The target is a regulatory protein from Salmonella enterica. Its binding site spans several helices and an adjoining stretch of glycine-rich loop and strand, and the binder is an antibody Fv.

Target sequence: MGSKGANKSFDYNLIKILDAVILSGNAAMAAKKLGITPAAVSLALKRLQSYYPEELFSRGKGGLIPTAKAVDIHQNFSQVMKLVDDTFLCNSKKR

Starting binder: VH: DVQLQQSGAELVRPGASVKLSCKASGYTFKTIRMHWVKQTPVHGLEWIGAIVPASGRAAYSQKFKGKATKTADKSSSTAYMELRSLTSEDSAVYYCTIAGFGDNSLAYWGQGTLVTVSS VL: DIVMTQSPKSMSMSVGERVTLSCKASENIDDYLSWYQQKPEQSPKLLIYGASTRHTGVPDRFTGSGSATDFTLTLSSVQAEDLADYYCGQSLDFPLTFGAGTKLELK

In silico complex, binder last:
Amino acid sequence: MGSKGANKSFDYNLIKILDAVILSGNAAMAAKKLGITPAAVSLALKRLQSYYPEELFSRGKGGLIPTAKAVDIHQNFSQVMKLVDDTFLCNSKKR
Amino acid sequence: DVQLQQSGAELVRPGASVKLSCKASGYTFKTIRMHWVKQTPVHGLEWIGAIVPASGRAAYSQKFKGKATKTADKSSSTAYMELRSLTSEDSAVYYCTIAGFGDNSLAYWGQGTLVTVSS
Amino acid sequence: DIVMTQSPKSMSMSVGERVTLSCKASENIDDYLSWYQQKPEQSPKLLIYGASTRHTGVPDRFTGSGSATDFTLTLSSVQAEDLADYYCGQSLDFPLTFGAGTKLELK
């Protein structure tokens, strides 16, 4: 049994959305940080959920609460973001 | 039962650094943001920042950028905060605390660590 | 930063009296408001979150109310054990910010 969305093209912008939600603790604060609406954050999280059979979020005050699975995904995404940043910084004179 | 056990009081000289610890138990350490709060009689409660232990991602109050650095060790369920270039203004009680999901209401607090910077 | 203003700075009360503490936010924070109790030589304890929801184990005599910018904590009948400092804090935006506190003393 493979995970849902295993063969789909992944929208890498979802990494930034998840990062903001995990760091701030709620969708409203994440939306402010990202300069988008809470509805847009909710839609992005729903798209992220489509890649995983495990529940990534549950309901609470402020909308969605990340589960342990979502935090694990965030940890891996953070390593990817670091690798991208390290690679870009090393190869870019525009930074 | 959620518990946050902080390191003991520190007496330090101006210009030095200190590393405070907060050992967590009773919950899944890596998944819950850890917050740090400073308390003084003059300024009351001041939020320093937060860290996600699983990723090491951290947020800082602008006032404490360059002063405070937060880290976490998942294997020991311990969060750390280093304060550098200490001055008398850094003398305070420092708390670690965790919030409930859904908002940042600070539900559980450590016992506090007194830092005294002597001239 | 969102500024939280508490009043009064202190008050002296007798056991059994009704106490009302005020907390005002400099901008709309909806109901992202918490109340904390801090007894001498202790860390703060969460009393109320979401403006009006009591945290587990908090006695019914503590009631939080308000929204947007104006919030109150009401103690319907003060007990000797309620001697403490009381702080409000907003949880809507970083940096998290707190009021200067209200000291409750028993005469």

Numbering runs sequentially along each chain. Binder residues are marked heavy or light, and unmarked residues belong to the target. All structures and effects described here come from computation, not experiment. Each variant is compared with the baseline, the best design up to that point.

Provided light D93G is present, the binder's hold on the target is predicted to loosen. The CDR-L3 aspartate lies against K32, an acid beside a base. Glycine removes that side chain, and the variant has no reliable pose.

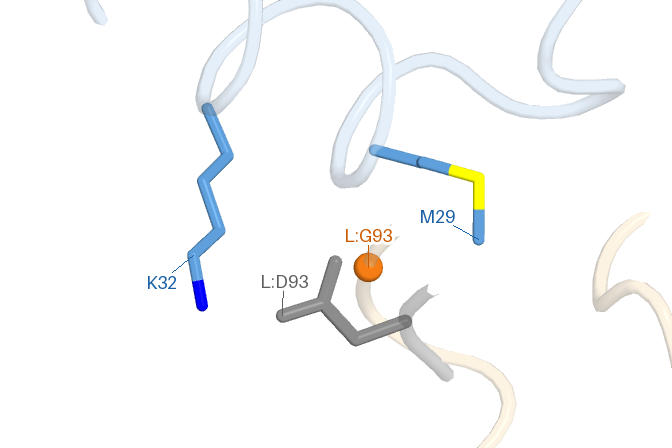
Light D93G is shown with M29 and K32, the old side chain in gray, the new in orange and target residues in blue. Each close-up shows one of several predicted models, with close polar atoms joined by dashes; the text counts only contacts that most of the models share.

Heavy A54G: predicted binding improves, and the variant becomes the baseline. The CDR-H2 alanine hydrogen-bonds to Q75 through its backbone, whereas glycine only grazes V71 and Q75. However, heavy K30 and heavy V52 now reach V71, and heavy R33 bonds to the I22 backbone, although heavy T31 leaves A68. Removing the methyl group may let the loops settle more closely.

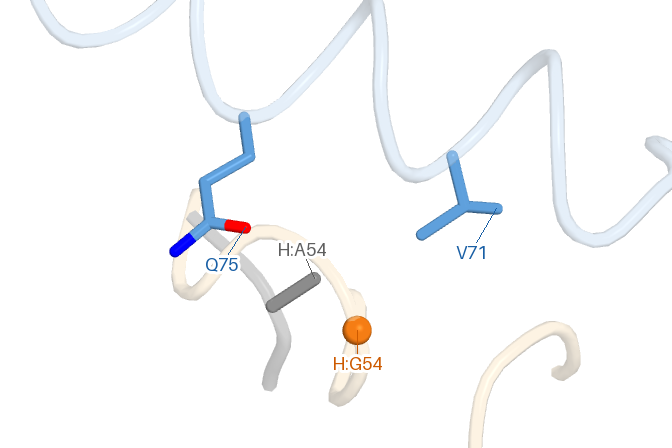
Heavy A54G is shown with V71 and Q75.

If heavy S55P is made, the binder is expected to bind much worse. This CDR-H2 serine hydrogen-bonds to H74 and rests against H74 and Q75. Proline lacks the hydroxyl and constrains the backbone, either of which could explain why no dependable pose emerges.

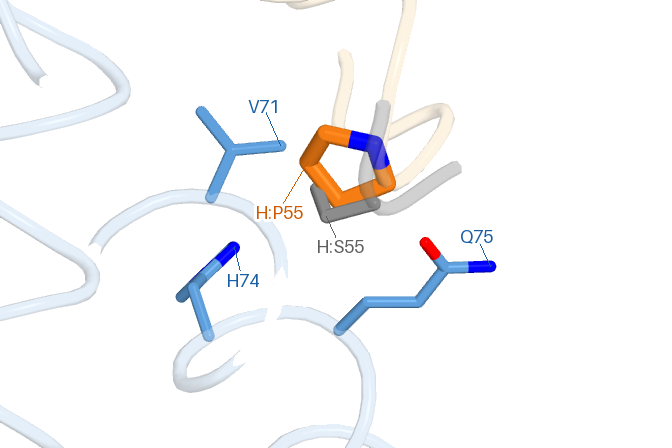
Heavy S55P is shown with V71, H74 and Q75.

The computed verdict on light Y32F is reduced binding. Both rings lie against A28 from CDR-L1. The hydroxyl is the only chemical difference, and the contacts do not reveal why it matters.

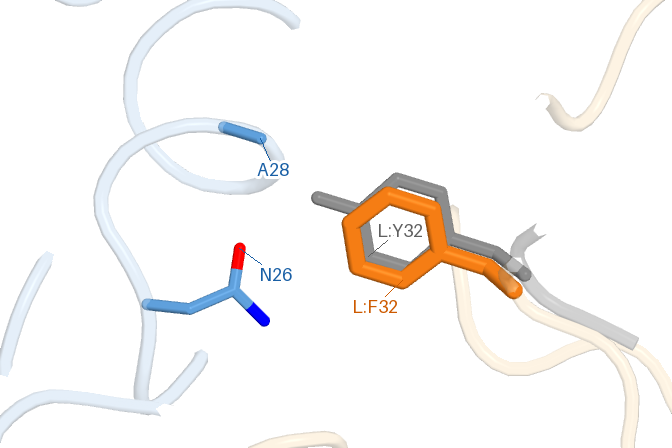
Light Y32F is shown with N26 and A28.

With heavy A59W, predicted binding weakens sharply. The CDR-H2 alanine makes a small hydrophobic contact with L23. Tryptophan yields no trustworthy pose, probably because its indole needs more room than this spot offers.

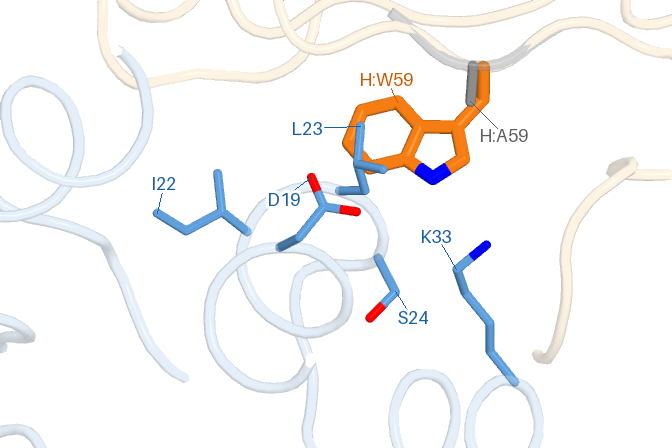
Heavy A59W, laid onto the earlier pose, is shown with D19, I22, L23, S24 and K33.

Provided heavy S55N is present, the modelled hold loosens. Asparagine keeps the serine's hydrogen bond to H74, adds one to the V71 backbone and lies against V71 and Q75. Heavy K30 loses its contact with V71, so the longer side chain may gain its bond at a neighbor's expense.

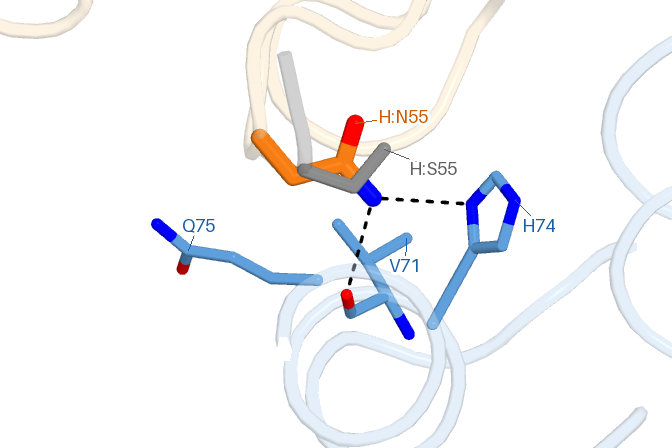
Heavy S55N is shown with V71, H74 and Q75.

Heavy S55L: predicted binding deteriorates markedly. Leucine cannot reproduce the serine's hydrogen bond to H74, and the variant finds no convincing pose. Together, the three replacements suggest that this position needs to be both small and polar.

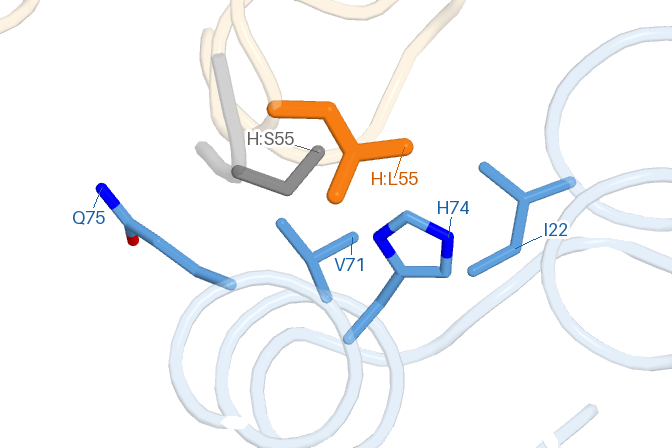
Heavy S55L is shown with I22, V71, H74 and Q75.

If heavy F101Y is made, the binder is predicted to bind better, and the edit is carried forward. The baseline's CDR-H3 phenylalanine only skims K61, G62 and G63, while tyrosine rests against K61. An aromatic ring suits a lysine's long aliphatic stem, and the added hydroxyl may favor this placement in the current loop.

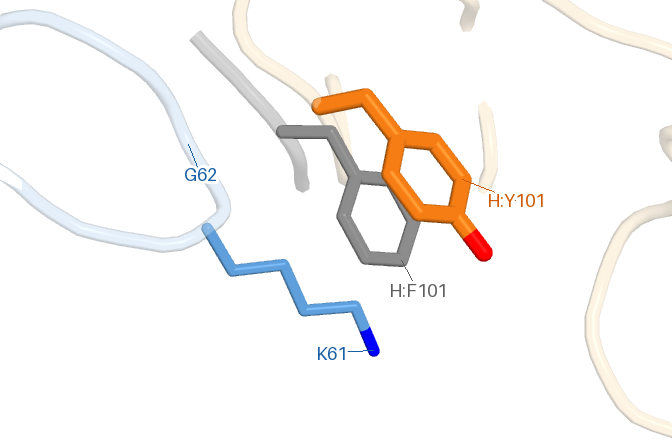
Heavy F101Y is shown with K61 and G62.

The computed verdict on light D93G, applied to this new baseline, is reduced binding. The aspartate's contact with K32 disappears, and glycine offers only a faint touch on M29, apparently too little to compensate.

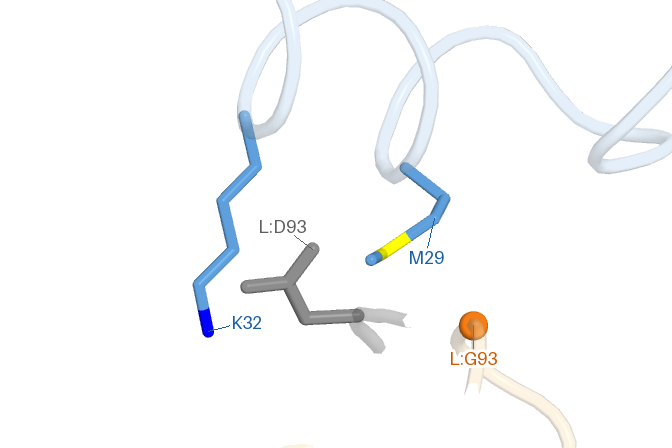
Light D93G is shown with M29 and K32.

With heavy G100P, predicted binding improves, giving a new baseline. Glycine brushes K61 and G62, and proline merely brushes I65, but the neighboring heavy Y101 gains backbone-to-backbone hydrogen bonds with K61 and G62. Heavy T31 also regains A68, while heavy R33, heavy V52 and light L92 lose contacts with S24, H74 and K32, respectively. Proline probably works indirectly, holding CDR-H3 in a shape that pairs with the target loop.

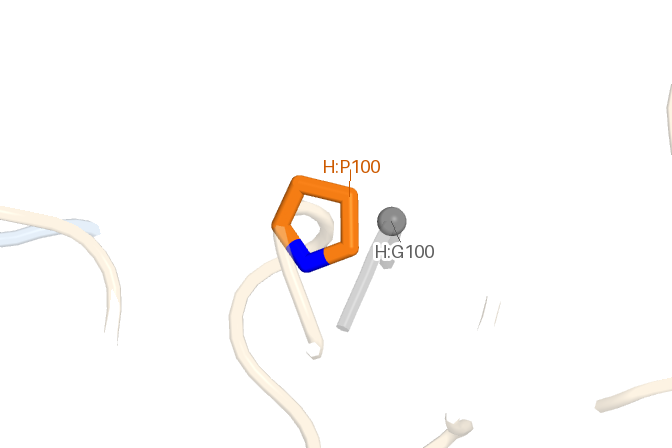
Heavy G100P is shown with the old binder laid onto the new pose and no target residue near enough to draw.

Provided heavy D103Y is present, the hold is expected to loosen. The CDR-H3 aspartate lies against G62. Tyrosine forms its own backbone bond to G62, and heavy V52 recovers H74, but heavy Y101 loses its backbone bonds to K61 and G62. The larger residue seems to disturb a more useful pairing.

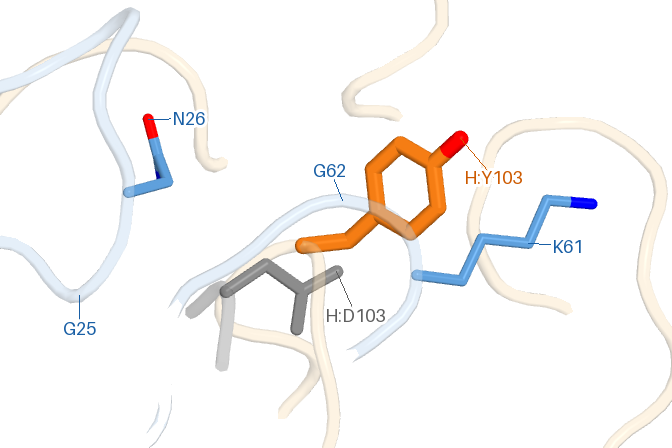
Heavy D103Y is shown with G25, N26, K61 and G62.

Heavy P100L: predicted binding deteriorates. Proline's slight contact with I65 gives way to a leucine with no consistent partner. Heavy Y101 loses the same backbone bonds, and heavy D103 leaves G62. This supports the inference that proline contributes backbone restraint rather than hydrophobic surface.

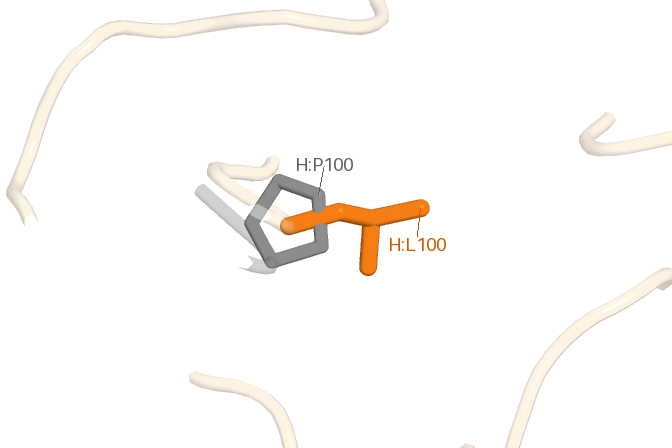
Heavy P100L is shown with no target residue near enough to draw.

If light D93G is made on the present baseline, the binder is predicted to bind about equally well, and the edit is not kept. The aspartate now forms a salt bridge with K32 as well as lying against it, and glycine again just grazes M29. The contacts do not explain why this loss is now tolerated, though light E27 also supplies an acid to K32.

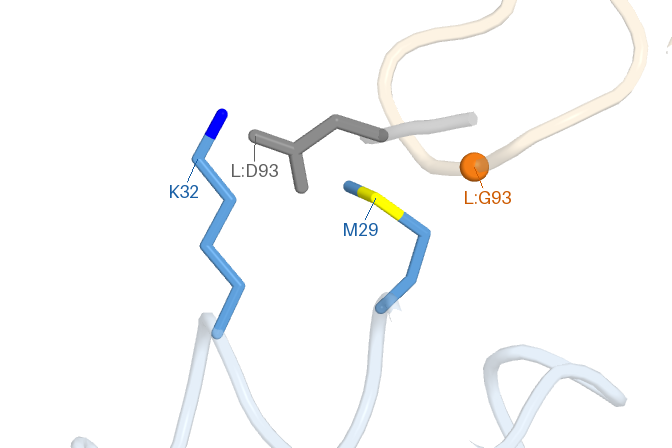
Light D93G is shown with M29 and K32.

The computed verdict on heavy Y101F is essentially unchanged binding, so tyrosine stays. Both residues rest against K61 and pair with the backbone of K61, G62 and G63. With heavy P100 shaping the loop, the hydroxyl's earlier advantage appears to fade.

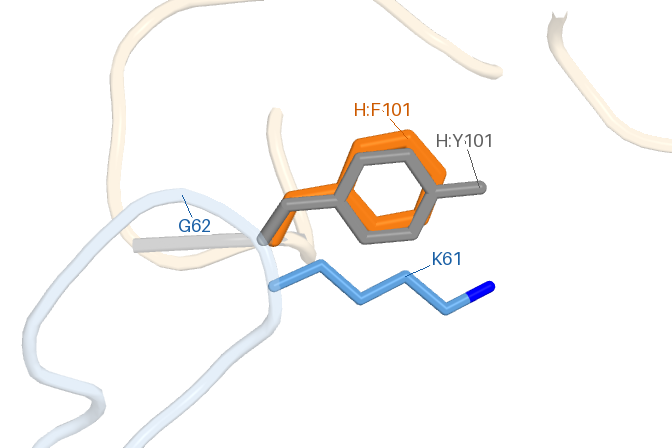
Heavy Y101F is shown with K61 and G62.

With light S91G, predicted binding holds steady, and the baseline stands. The CDR-L3 serine hardly reaches M29, and glycine is similarly marginal to N26 and M29. There seems to be little here to lose.

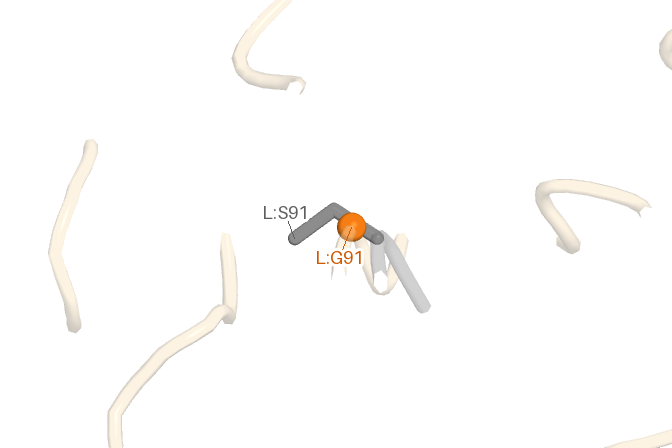
Light S91G is shown with no target residue near enough to draw.

Provided heavy T31Y is present, the modelled hold loosens greatly. Threonine and tyrosine both meet A68 and V71 from CDR-H1. Yet heavy K30 and heavy V52 lose V71, and heavy Y101 loses its bond to G62, although light Y32 gains one to the G62 backbone. The large ring probably props the binder away from the helix.

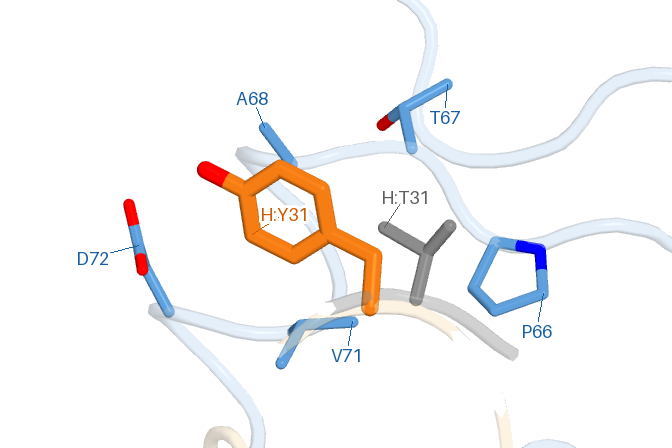
Heavy T31Y is shown with P66, T67, A68, V71 and D72.

Light E27W: predicted binding holds steady, and the edit is dropped. The CDR-L1 glutamate forms a salt bridge with K32, while tryptophan makes no lasting contact. Exposed salt bridges often contribute little, and light D93 remains available to the lysine.

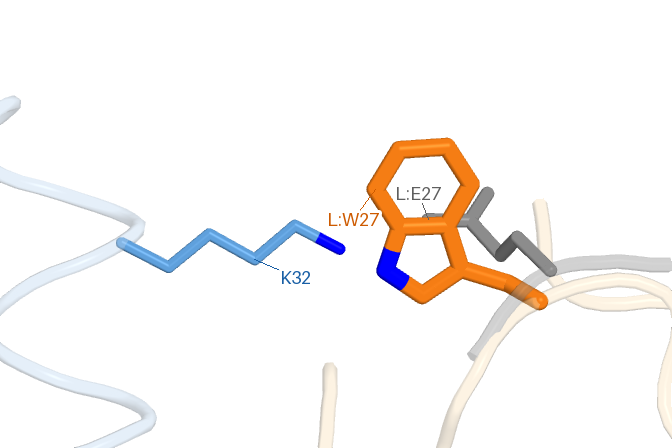
Light E27W is shown with K32.

If heavy G102L is made, the binder is expected to bind far worse. The CDR-H3 glycine lightly touches G25, N26 and the stretch from G62 to I65. Leucine presses against G62, G63 and L64 and bonds to N26 through its backbone, but heavy Y101 loses its bonds to K61 and G62, and heavy T31 leaves A68. The glycine's many faint contacts probably mark a narrow gap that a bulky side chain forces open.

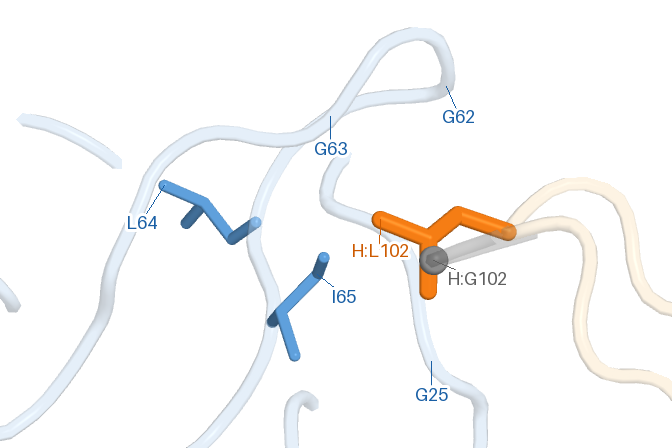
Heavy G102L is shown with G25, G62, G63, L64 and I65.

The best design overall carries heavy A54G+G100P+F101Y. It is predicted to bind far better than the start, with moderate confidence in the modelled interface.

Final binder: VH: DVQLQQSGAELVRPGASVKLSCKASGYTFKTIRMHWVKQTPVHGLEWIGAIVPGSGRAAYSQKFKGKATKTADKSSSTAYMELRSLTSEDSAVYYCTIAPYGDNSLAYWGQGTLVTVSS VL: DIVMTQSPKSMSMSVGERVTLSCKASENIDDYLSWYQQKPEQSPKLLIYGASTRHTGVPDRFTGSGSATDFTLTLSSVQAEDLADYYCGQSLDFPLTFGAGTKLELK

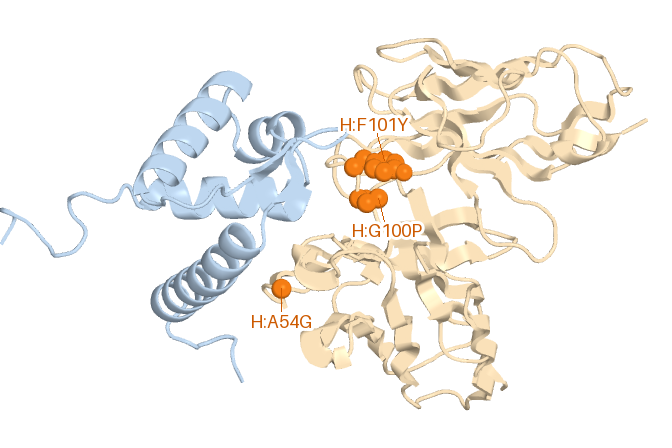
The final complex is shown with the target in pale blue, the binder in pale orange and the changed side chains as orange spheres.

Against this target, the predictions favor a CDR-H3 that pairs backbone to backbone with K61 through G63. That calls for proline at heavy 100, tyrosine or phenylalanine at heavy 101, glycine at heavy 102 and aspartate rather than tyrosine at heavy 103. Along the helix from A68 to Q75, they favor compact residues: threonine at heavy 31, glycine at heavy 54 and serine at heavy 55.

Around L23, the model places hydrophobic contacts from heavy V52, heavy A59 and light F94, with heavy R33 and heavy N104 bonding to nearby target backbone. Heavy R57 and heavy K30 complement D19 and D72. Of these positions, only heavy 59 is tested. In the light chain, tyrosine is preferred to phenylalanine at 32, and either acid facing K32 appears individually dispensable in the final design.

The main thing the predictions warn against is added bulk at heavy 31, 55, 59, 102 and 103. Where larger residues make new contacts, they tend to displace those of their neighbors, especially the backbone pairing of CDR-H3.